The target is a bacterial ChlI/MoxR AAA lid domain-containing protein.

Target sequence: MVLRYALSLVRTSRLKGSDAPEFVSKWVQYGASVRAAQYLILGGKARALTQGRYHVSFDDIRALARPVLRHRVLLNFHAESEGITSDQVVDQLVEAVPVPASQM

Starting minibinder: HRAEKLLRLRKLKQIIKELQPMIDEMKKEMEAAKAKGGKKGDDDDEEYEEDTLRPFEKLYKILKRQSKQIEKELQ

Co-folded model of the target and the binder:
């Protein structure tokens, strides 16, 4: 499930046309690759293990979304002219691909 | 007790082994961006290190420290 969530973040960033969320079709020139999903999973495993956990949570993936995707999602000129940052787009990706409720 | 430490040590070493090439790849991406961009501005390079590479280097260092601690406990 965590792998599928990471892949969904990456796939959503690559969607085009009517399948894409509006912010993606509007601002994203080139979405992240499958390599980004690998980084999310491995980083998530590392983060969980540093905290004494032996399984990755969705929170681990969310915590790594900005660092991993910031430089792997290329924004178009329209986004730059409006002052849209990669971090803003990454935040909207996280919102568009829902996660389960927090473990709290 | 000893078995739990051995299991954790094995998992720590496995993740450390997987992280090393990923961190090396991130460093190569940073160096390639510098060479290709020809930018003299420091902000983009510092932002990549601070925002992308450094969090992963921090995780790596923590895992290494925990691994070494368990190795000492098993001696």
């Amino acid at each position: 499930m965590v792998l599928r969530y990471a892949l969904s973040l990456v796939r959503t960033s690559r969607l085009k046309g009517s399948d894409a969320p509006e912010f993606v079709s509007k601002w994203v020139q080139y979405g992240a690759s499958v390599r980004a999903a690998q980084y999310l999973i491995l980083g998530g495993k590392a983060r969980a293990l540093t905290q004494g956990r032996y399984h990755v949570s969705f929170d681990d993936i969310r915590a790594l979304a900005r660092p991993v995707l910031r430089h792997r999602v290329l924004l178009n000129f329209h986004a730059e002219s409006e002052g849209i940052t990669s971090d803003q787009v990454v935040d909207q990706l996280v919102e568009a691909v829902p996660v389960p409720a927090s473990q709290m | 007790h000893r078995a739990e430490k051995l299991l954790r040590l094995r998992k720590l070493k496995q993740i450390i082994k997987e992280l090393q090439p990923m961190i090396d790849e991130m460093k190569k991406e940073m160096e390639a961006a510098k060479a290709k961009g020809g930018k003299k501005g420091d902000d983009d390079d510092e932002e990549y290190e601070e925002d992308t590479l450094r969090p992963f280097e921090k995780l790596y260092k923590i895992l290494k420290r925990q691994s070494k601690q368990i190795e000492k406990e098993l001696q």

All structures and effects on binding described here are computed rather than measured, and may be mistaken.

Step 1. Glu18Val + Glu25Val + Asp51Tyr + Phe56Leu is predicted to be very harmful, and the starting design remains the incumbent. In that design, binder Asp51 forms a salt bridge with target Arg70, Phe56 rests on target Gly43 and Val68, and Glu18 lies against target Leu42. The variant cannot be placed reliably on the target. Losing the charge at 51 and the ring at 56 are plausible causes, but neither is isolated.

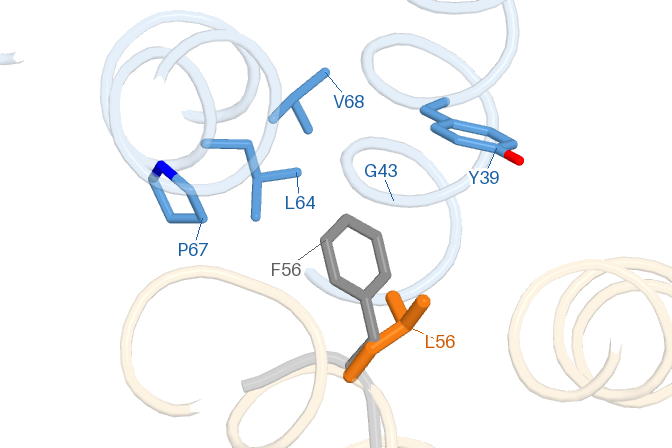
Phe56Leu near target Gly43 and Val68, with the variant overlaid on the earlier pose; the old side chain is gray, the new one orange and target residues blue. Throughout, dashed lines are the polar contacts of just the one model drawn; a bond that most other predictions lack is treated as absent in the text.

Step 2. Arg8Lys is expected to hurt and is dropped. On the binder's first helix, Arg8 leans on target Tyr54 and hydrogen-bonds to the backbone of target Leu49. Lysine keeps the charge and the tyrosine contact but loses the hydrogen bond, which suggests that the reach and geometry of arginine's guanidinium group matter here.

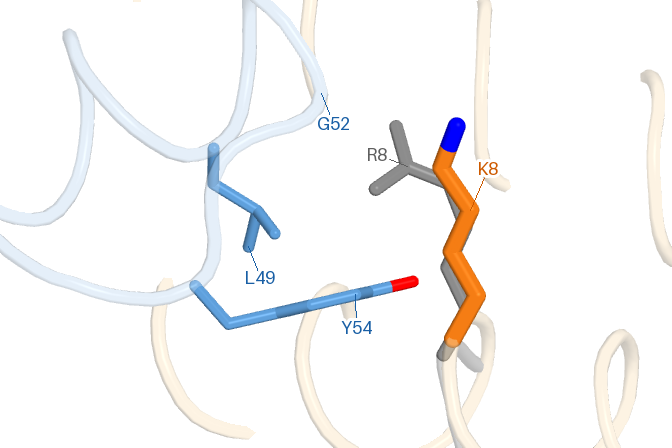
Arg8Lys beside target Leu49, Gly52 and Tyr54.

Step 3. With Leu59Phe the modelled interface improves, and the variant becomes the incumbent. Leu59, on the binder's second helix, touches target Ala46 and Arg47. Phenylalanine keeps these and extends to target Thr50 and Leu64, so the larger ring probably fills space that leucine leaves open. Elsewhere, binder Glu29 gains a salt bridge with target Arg35, and binder Phe56 meets target Tyr39.

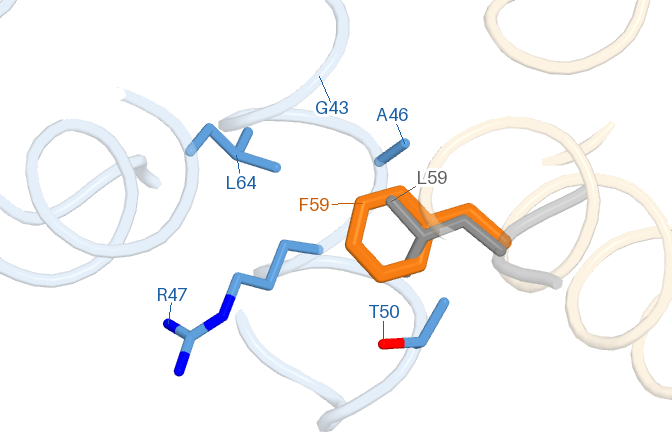
Leu59Phe among target Ala46, Arg47, Thr50 and Leu64.

Step 4. Leu12Thr + Glu18Asp + Leu63Lys is expected to hurt badly and is discarded. Binder Leu12 and Leu63 both cover target Leu49, and Leu63 also reaches target Ala46 and Thr50. The variant has no dependable bound model. Polar and charged groups probably suit this largely nonpolar patch poorly, though shortening Glu18 beside target Leu42 may also contribute.

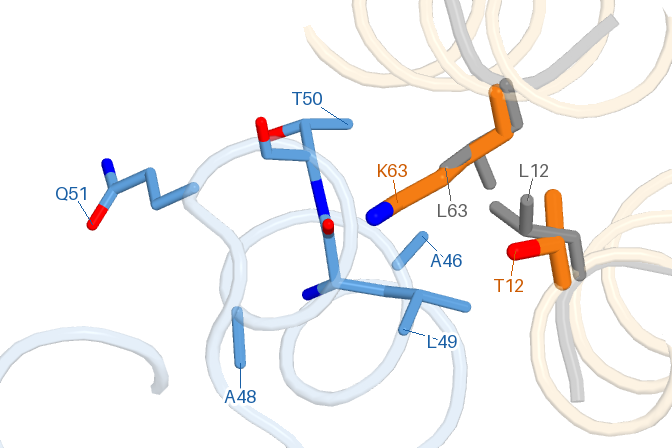
Leu63Lys and Leu12Thr, overlaid on the earlier pose, near target Ala46, Leu49 and Thr50.

Step 5. Tyr48Gly is predicted to be harmless but brings no gain, so the incumbent stays. Tyr48, in the binder's loop, has no consistent contact in the incumbent, and glycine only grazes target His71. The ring appears dispensable.

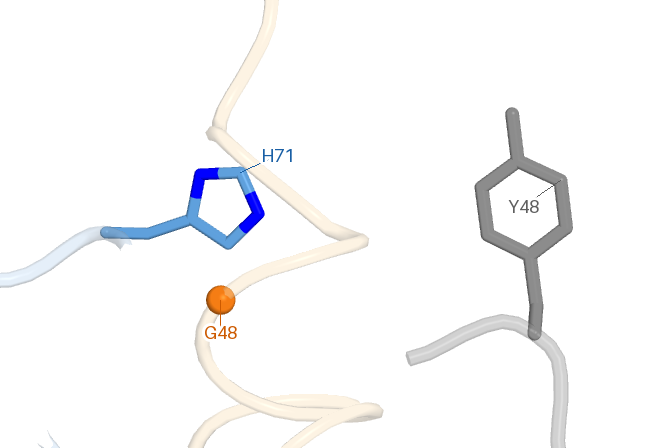
Tyr48Gly near target His71, with the old binder overlaid on the new pose.

Step 6. Lys11Val leaves the modelled interface about as good as before and is not kept. Valine touches target Leu49 and Tyr54 as lysine does, although binder Phe56 loses contact with target Tyr39. Lysine seems to contribute here through its hydrocarbon stem more than its charge.

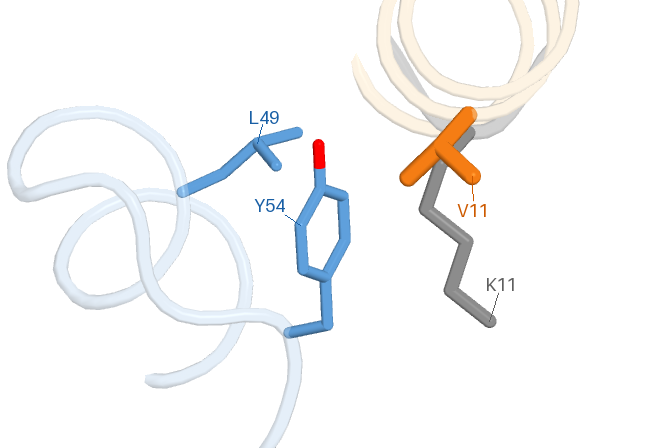
Lys11Val beside target Leu49 and Tyr54.

Step 7. Under Ile15Val + Met22Phe + Glu49Arg + Leu63Phe the modelled interface deteriorates, and the incumbent holds. The shorter Val15 no longer reaches target Lys45, both phenylalanines merely retain their predecessors' partners, and Arg49 finds no lasting one. Binder Glu18 gains a salt bridge with target Lys45, but binder Glu29 loses its bridge to target Arg35 and Met26 leaves target Tyr39. No single replacement can be blamed.

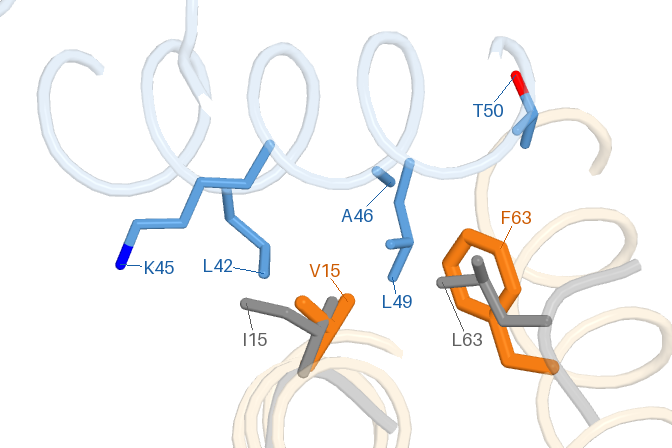
Leu63Phe and Ile15Val near target Lys45, Ala46, Leu49 and Thr50.

Step 8. Glu25Arg + Asp51Glu + Leu63Gln is predicted to be very harmful and is set aside. In the incumbent, Asp51 pairs with target Arg70 and hydrogen-bonds to target His71, while Glu25 is marginal. The variant's position on the target is uncertain. Glutamate's extra length could upset those polar contacts, and glutamine again puts a polar group where binder Leu63 covers target Leu49.

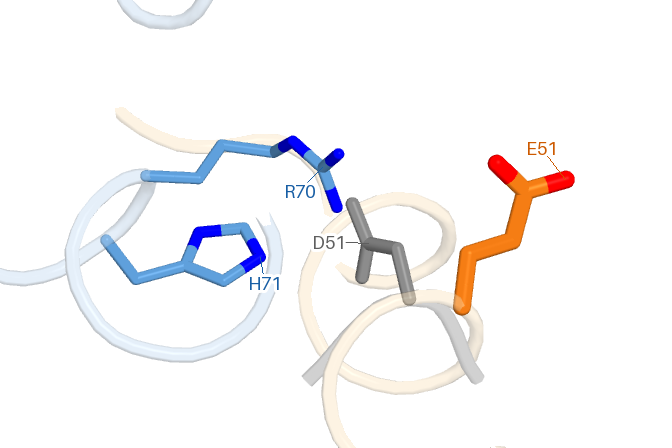
Asp51Glu, overlaid on the earlier pose, with target Arg70 and His71.

Step 9. Glu18Leu + Leu19Tyr + Thr52Ile is expected to hurt severely, so the incumbent is retained. Binder Leu19 sits against target Leu42 and Ala46, where tyrosine may be too bulky. Binder Thr52 hydrogen-bonds to target His71 and the backbone of target Pro67, and isoleucine has no hydroxyl to offer. Without a trustworthy model of the new complex, both explanations are tentative.

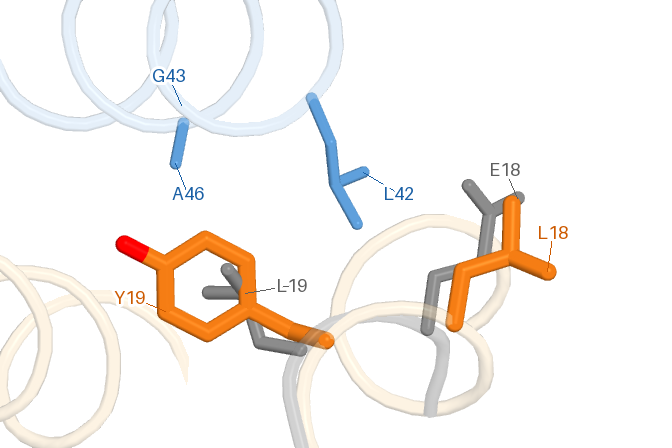
Leu19Tyr and Glu18Leu near target Leu42, Gly43 and Ala46.

Step 10. Leu19Val + Met22Ser + Asp51Gln + Phe59Met is predicted to be harmful and is dropped. Val19 loses target Ala46, Ser22 loses target Leu42, and Met59 touches target Gly43 but no longer Leu64. Gln51 hydrogen-bonds to target Arg70 without being able to form a salt bridge. Thinner packing and the missing charge pair may share the cost.

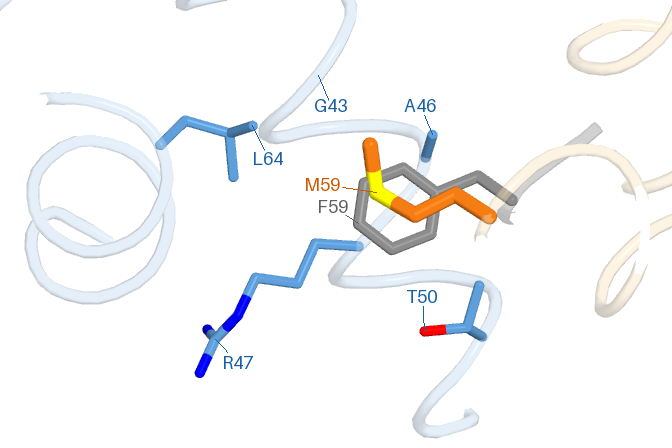
Phe59Met among target Gly43, Ala46, Arg47, Thr50 and Leu64.

Step 11. With Glu25Pro + Asp51Ser + Ile62Leu the modelled interface deteriorates, and nothing is carried forward. Ser51 gives up the salt bridge to target Arg70 and the hydrogen bond to target His71, whereas Leu62 still meets target Thr50. Position 25 hardly engages the target, but proline lacks a backbone NH and could distort the binder's first helix.

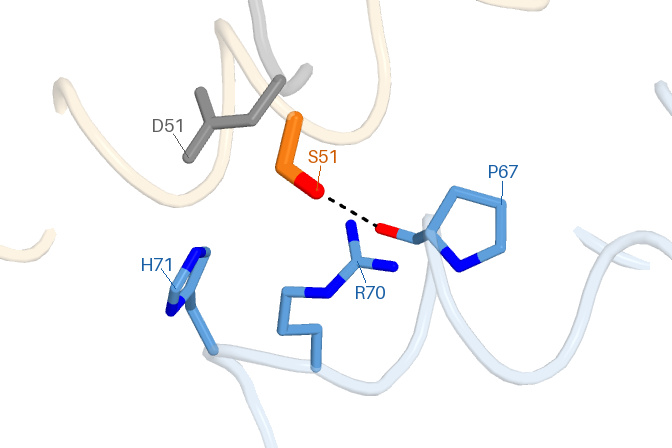
Asp51Ser near target Pro67, Arg70 and His71, with the old binder overlaid on the new pose.

Step 12. Glu4Gln + Lys11Gln + Ile15Lys + Glu25Lys is expected to hurt greatly and is rejected. Binder Ile15 spans target Lys45, Ala46 and Leu49; lysine retains only Leu49. Gln11 gains a hydrogen bond to target Tyr54 but leaves target Leu49, and packing is also lost at binder positions 18, 22 and 63. A likely contributor is the charge at 15, placed in a nonpolar site next to the target's own lysine.

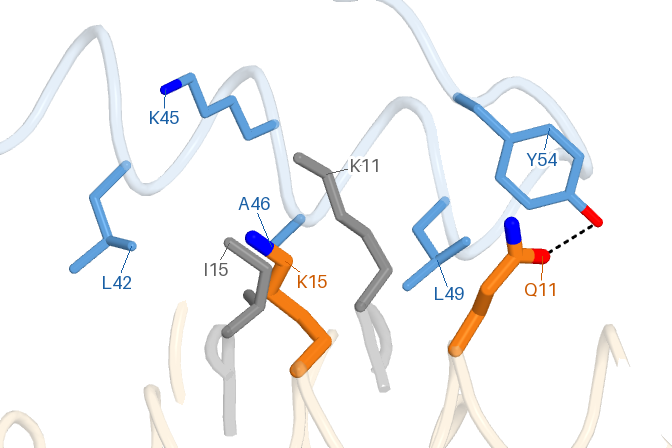
Ile15Lys and Lys11Gln near target Lys45, Ala46, Leu49 and Tyr54.

Step 13. Leu19Trp is predicted to be very harmful, and leucine stays. Tryptophan keeps the contacts with target Leu42 and Ala46 and adds target Gly43, so contacts alone do not explain the result. The indole may be too large to sit comfortably between the helices, which would also fit the tyrosine variant in step 9.

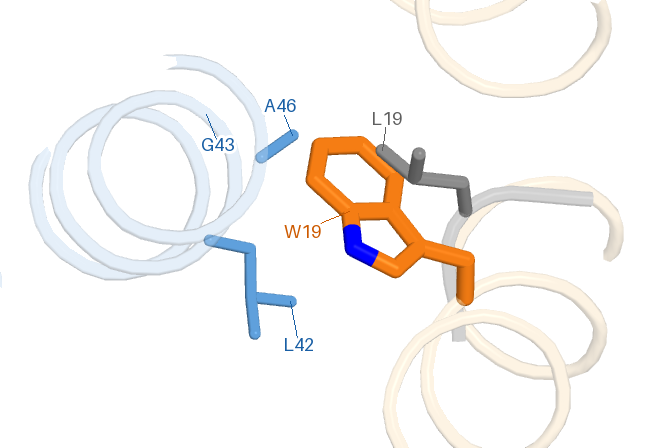
Leu19Trp beside target Leu42, Gly43 and Ala46.

Step 14. Leu7Tyr + Ile15Met + Pro55Val is predicted to be helpful, and all three enter the incumbent. Tyr7 rests on target Tyr54, where leucine had no lasting contact. The flexible Met15 adds target Leu42 to the Lys45, Ala46 and Leu49 that isoleucine covered. Val55 touches target Pro67 as proline did and may make the second helix more regular. Binder Leu63 loses target Ala46. The gain cannot be divided among the replacements.

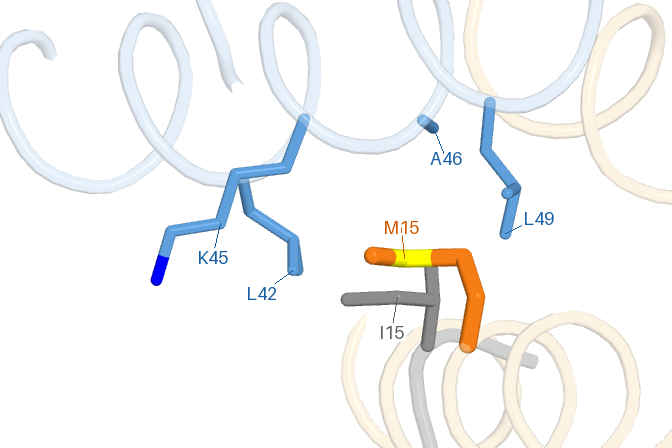
Ile15Met among target Leu42, Lys45, Ala46 and Leu49.

Step 15. Leu19Gln is expected to hurt and is not adopted. Glutamine only brushes target Leu42 and Ala46, against which leucine sits closely, and binder Phe59 loses target Thr50. Since glutamine is similar to leucine in size, its polar amide is the likely problem on this nonpolar surface.

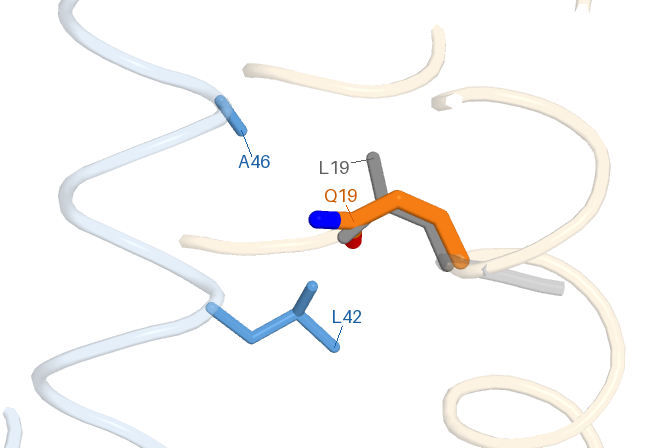
Leu19Gln beside target Leu42 and Ala46.

Step 16. With Leu12Ile + Glu18Ser + Phe59Val + Leu63Lys the modelled interface deteriorates sharply, and the incumbent stands. No reliable bound arrangement emerges. Valine is probably too short to replace the Phe59 ring, which now spans target Gly43, Ala46, Arg47, Thr50 and Leu64. Every variant with a polar residue at binder position 63 has fared very poorly, though always alongside other replacements.

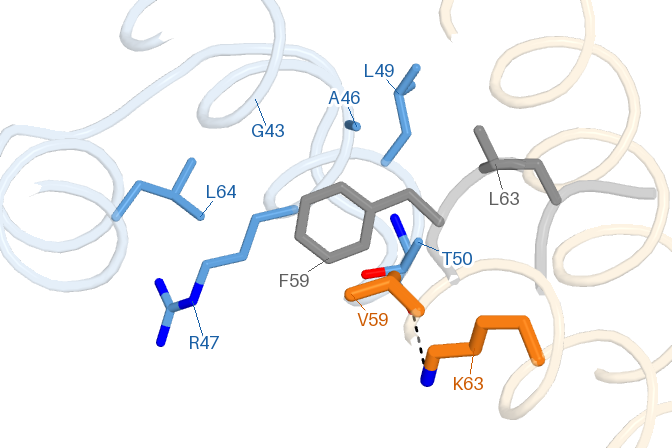
Phe59Val and Leu63Lys, overlaid on the earlier pose, near target Ala46, Leu49, Thr50 and Leu64.

Step 17. Met26Leu is predicted to be neutral, and methionine is retained. Either side chain lies against target Tyr39, suggesting some freedom among nonpolar residues of this size. Binder Asp51 loses its salt bridge with target Arg70, while binder Glu49 and Glu50 pick up contacts with that arginine, perhaps compensating.

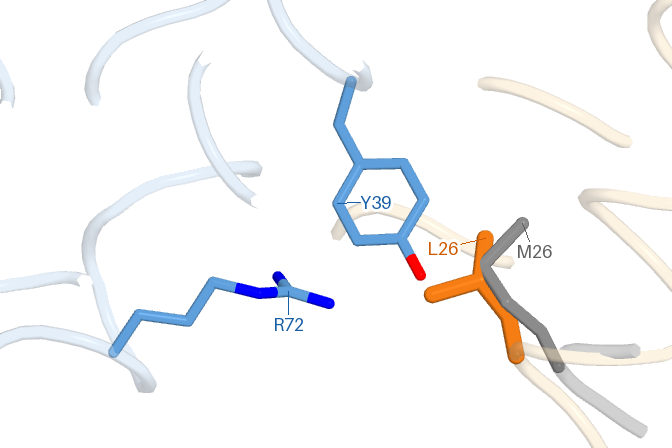
Met26Leu with target Tyr39 and Arg72.

Step 18. Leu12Ile + Glu47Leu + Glu49Asp + Phe56Tyr is expected to help and becomes the incumbent. Tyr56 preserves the ring's packing against target Tyr39, Leu42 and Gly43 and adds hydrogen bonds to the target backbone at Tyr39 and Gly43. In the loop, Asp49 forms a salt bridge with target Arg72, which glutamate only grazed. Ile12 still covers target Leu49. Against this, Leu47 gives up target His71, binder Met22 leaves target Leu42, and binder Thr52 loses a hydrogen bond to target Arg72. The new polar contacts plausibly drive the gain, but neither replacement is tested alone.

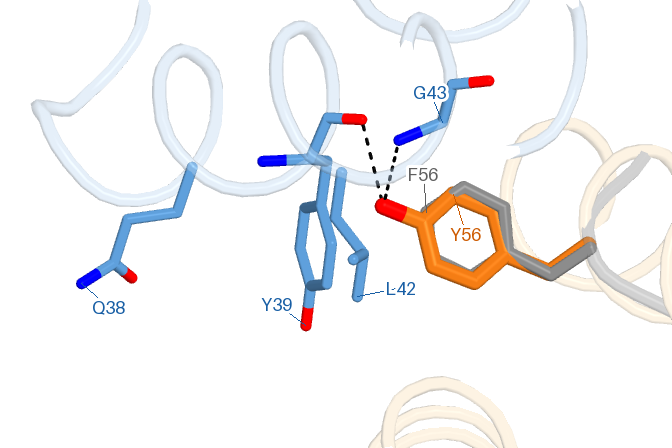
Phe56Tyr among target Gln38, Tyr39, Leu42 and Gly43.

Step 19. Lys27Arg + Gly41Glu + Tyr48Gly is predicted to be harmless, without benefit, and is not kept. Binder positions 27 and 41 make no persistent contact before or after, and position 48 only skims target His71 with either residue, consistent with step 5.

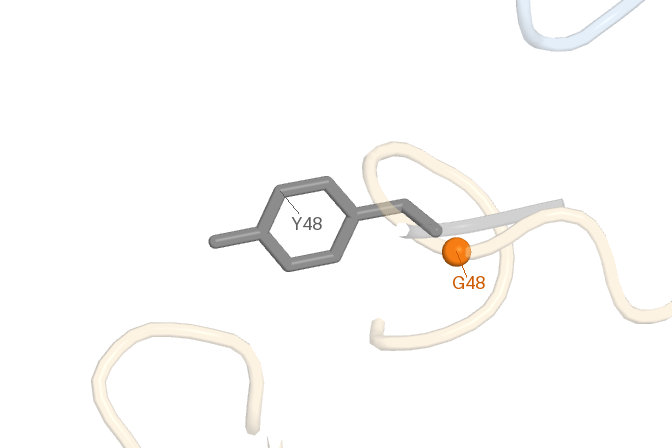
Tyr48Gly, with no target residue near enough to be drawn.

The best design overall is the incumbent from step 18. It carries Leu7Tyr + Leu12Ile + Ile15Met + Glu47Leu + Glu49Asp + Pro55Val + Phe56Tyr + Leu59Phe, and its confidently modelled interface is predicted to be far better than the starting one.

Final minibinder: HRAEKLYRLRKIKQMIKELQPMIDEMKKEMEAAKAKGGKKGDDDDELYDEDTLRVYEKFYKILKRQSKQIEKELQ

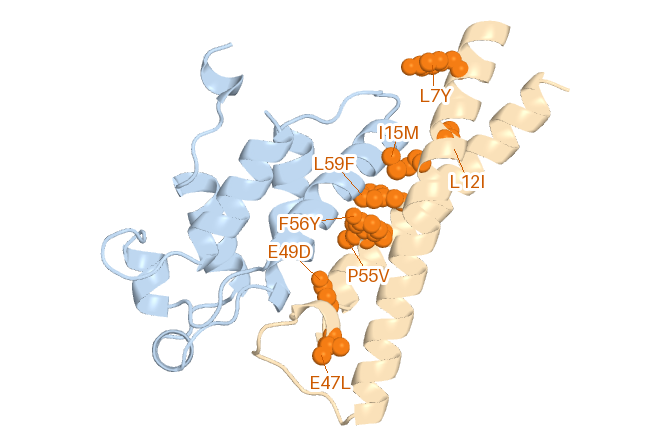
The final complex, with the target pale blue, the binder pale orange and side chains that differ from the start as orange spheres.

The predictions favor a binder whose two helices cover the target's helical face at Tyr39, Leu42, Gly43, Ala46, Leu49 and Thr50 with well-sized nonpolar side chains. Single replacements give the firmest guidance. Binder position 59 does better with phenylalanine than leucine, position 19 prefers leucine to a bulky or polar residue, and position 8 prefers arginine, which reaches the target backbone, to lysine.

Grouped replacements suggest more tentatively that the binder benefits from methionine at 15, leucine at 63, an aliphatic residue at 12, tyrosine at 7 against target Tyr54, and tyrosine at 56 to combine packing with hydrogen bonds. Around this core, the favored designs meet the target's arginines with acidic side chains: binder Asp51 with target Arg70, Asp49 with target Arg72, and Glu29 with target Arg35. Binder positions 11 and 26 tolerate the nonpolar alternatives tried, and 27, 41 and 48 appear to matter little.

The predictions argue against tryptophan or glutamine at binder position 19. With less certainty, they also disfavor polar or charged residues at 12, 15 and 63, a smaller side chain at 59, the loss of aspartate at 51, and proline within the first helix.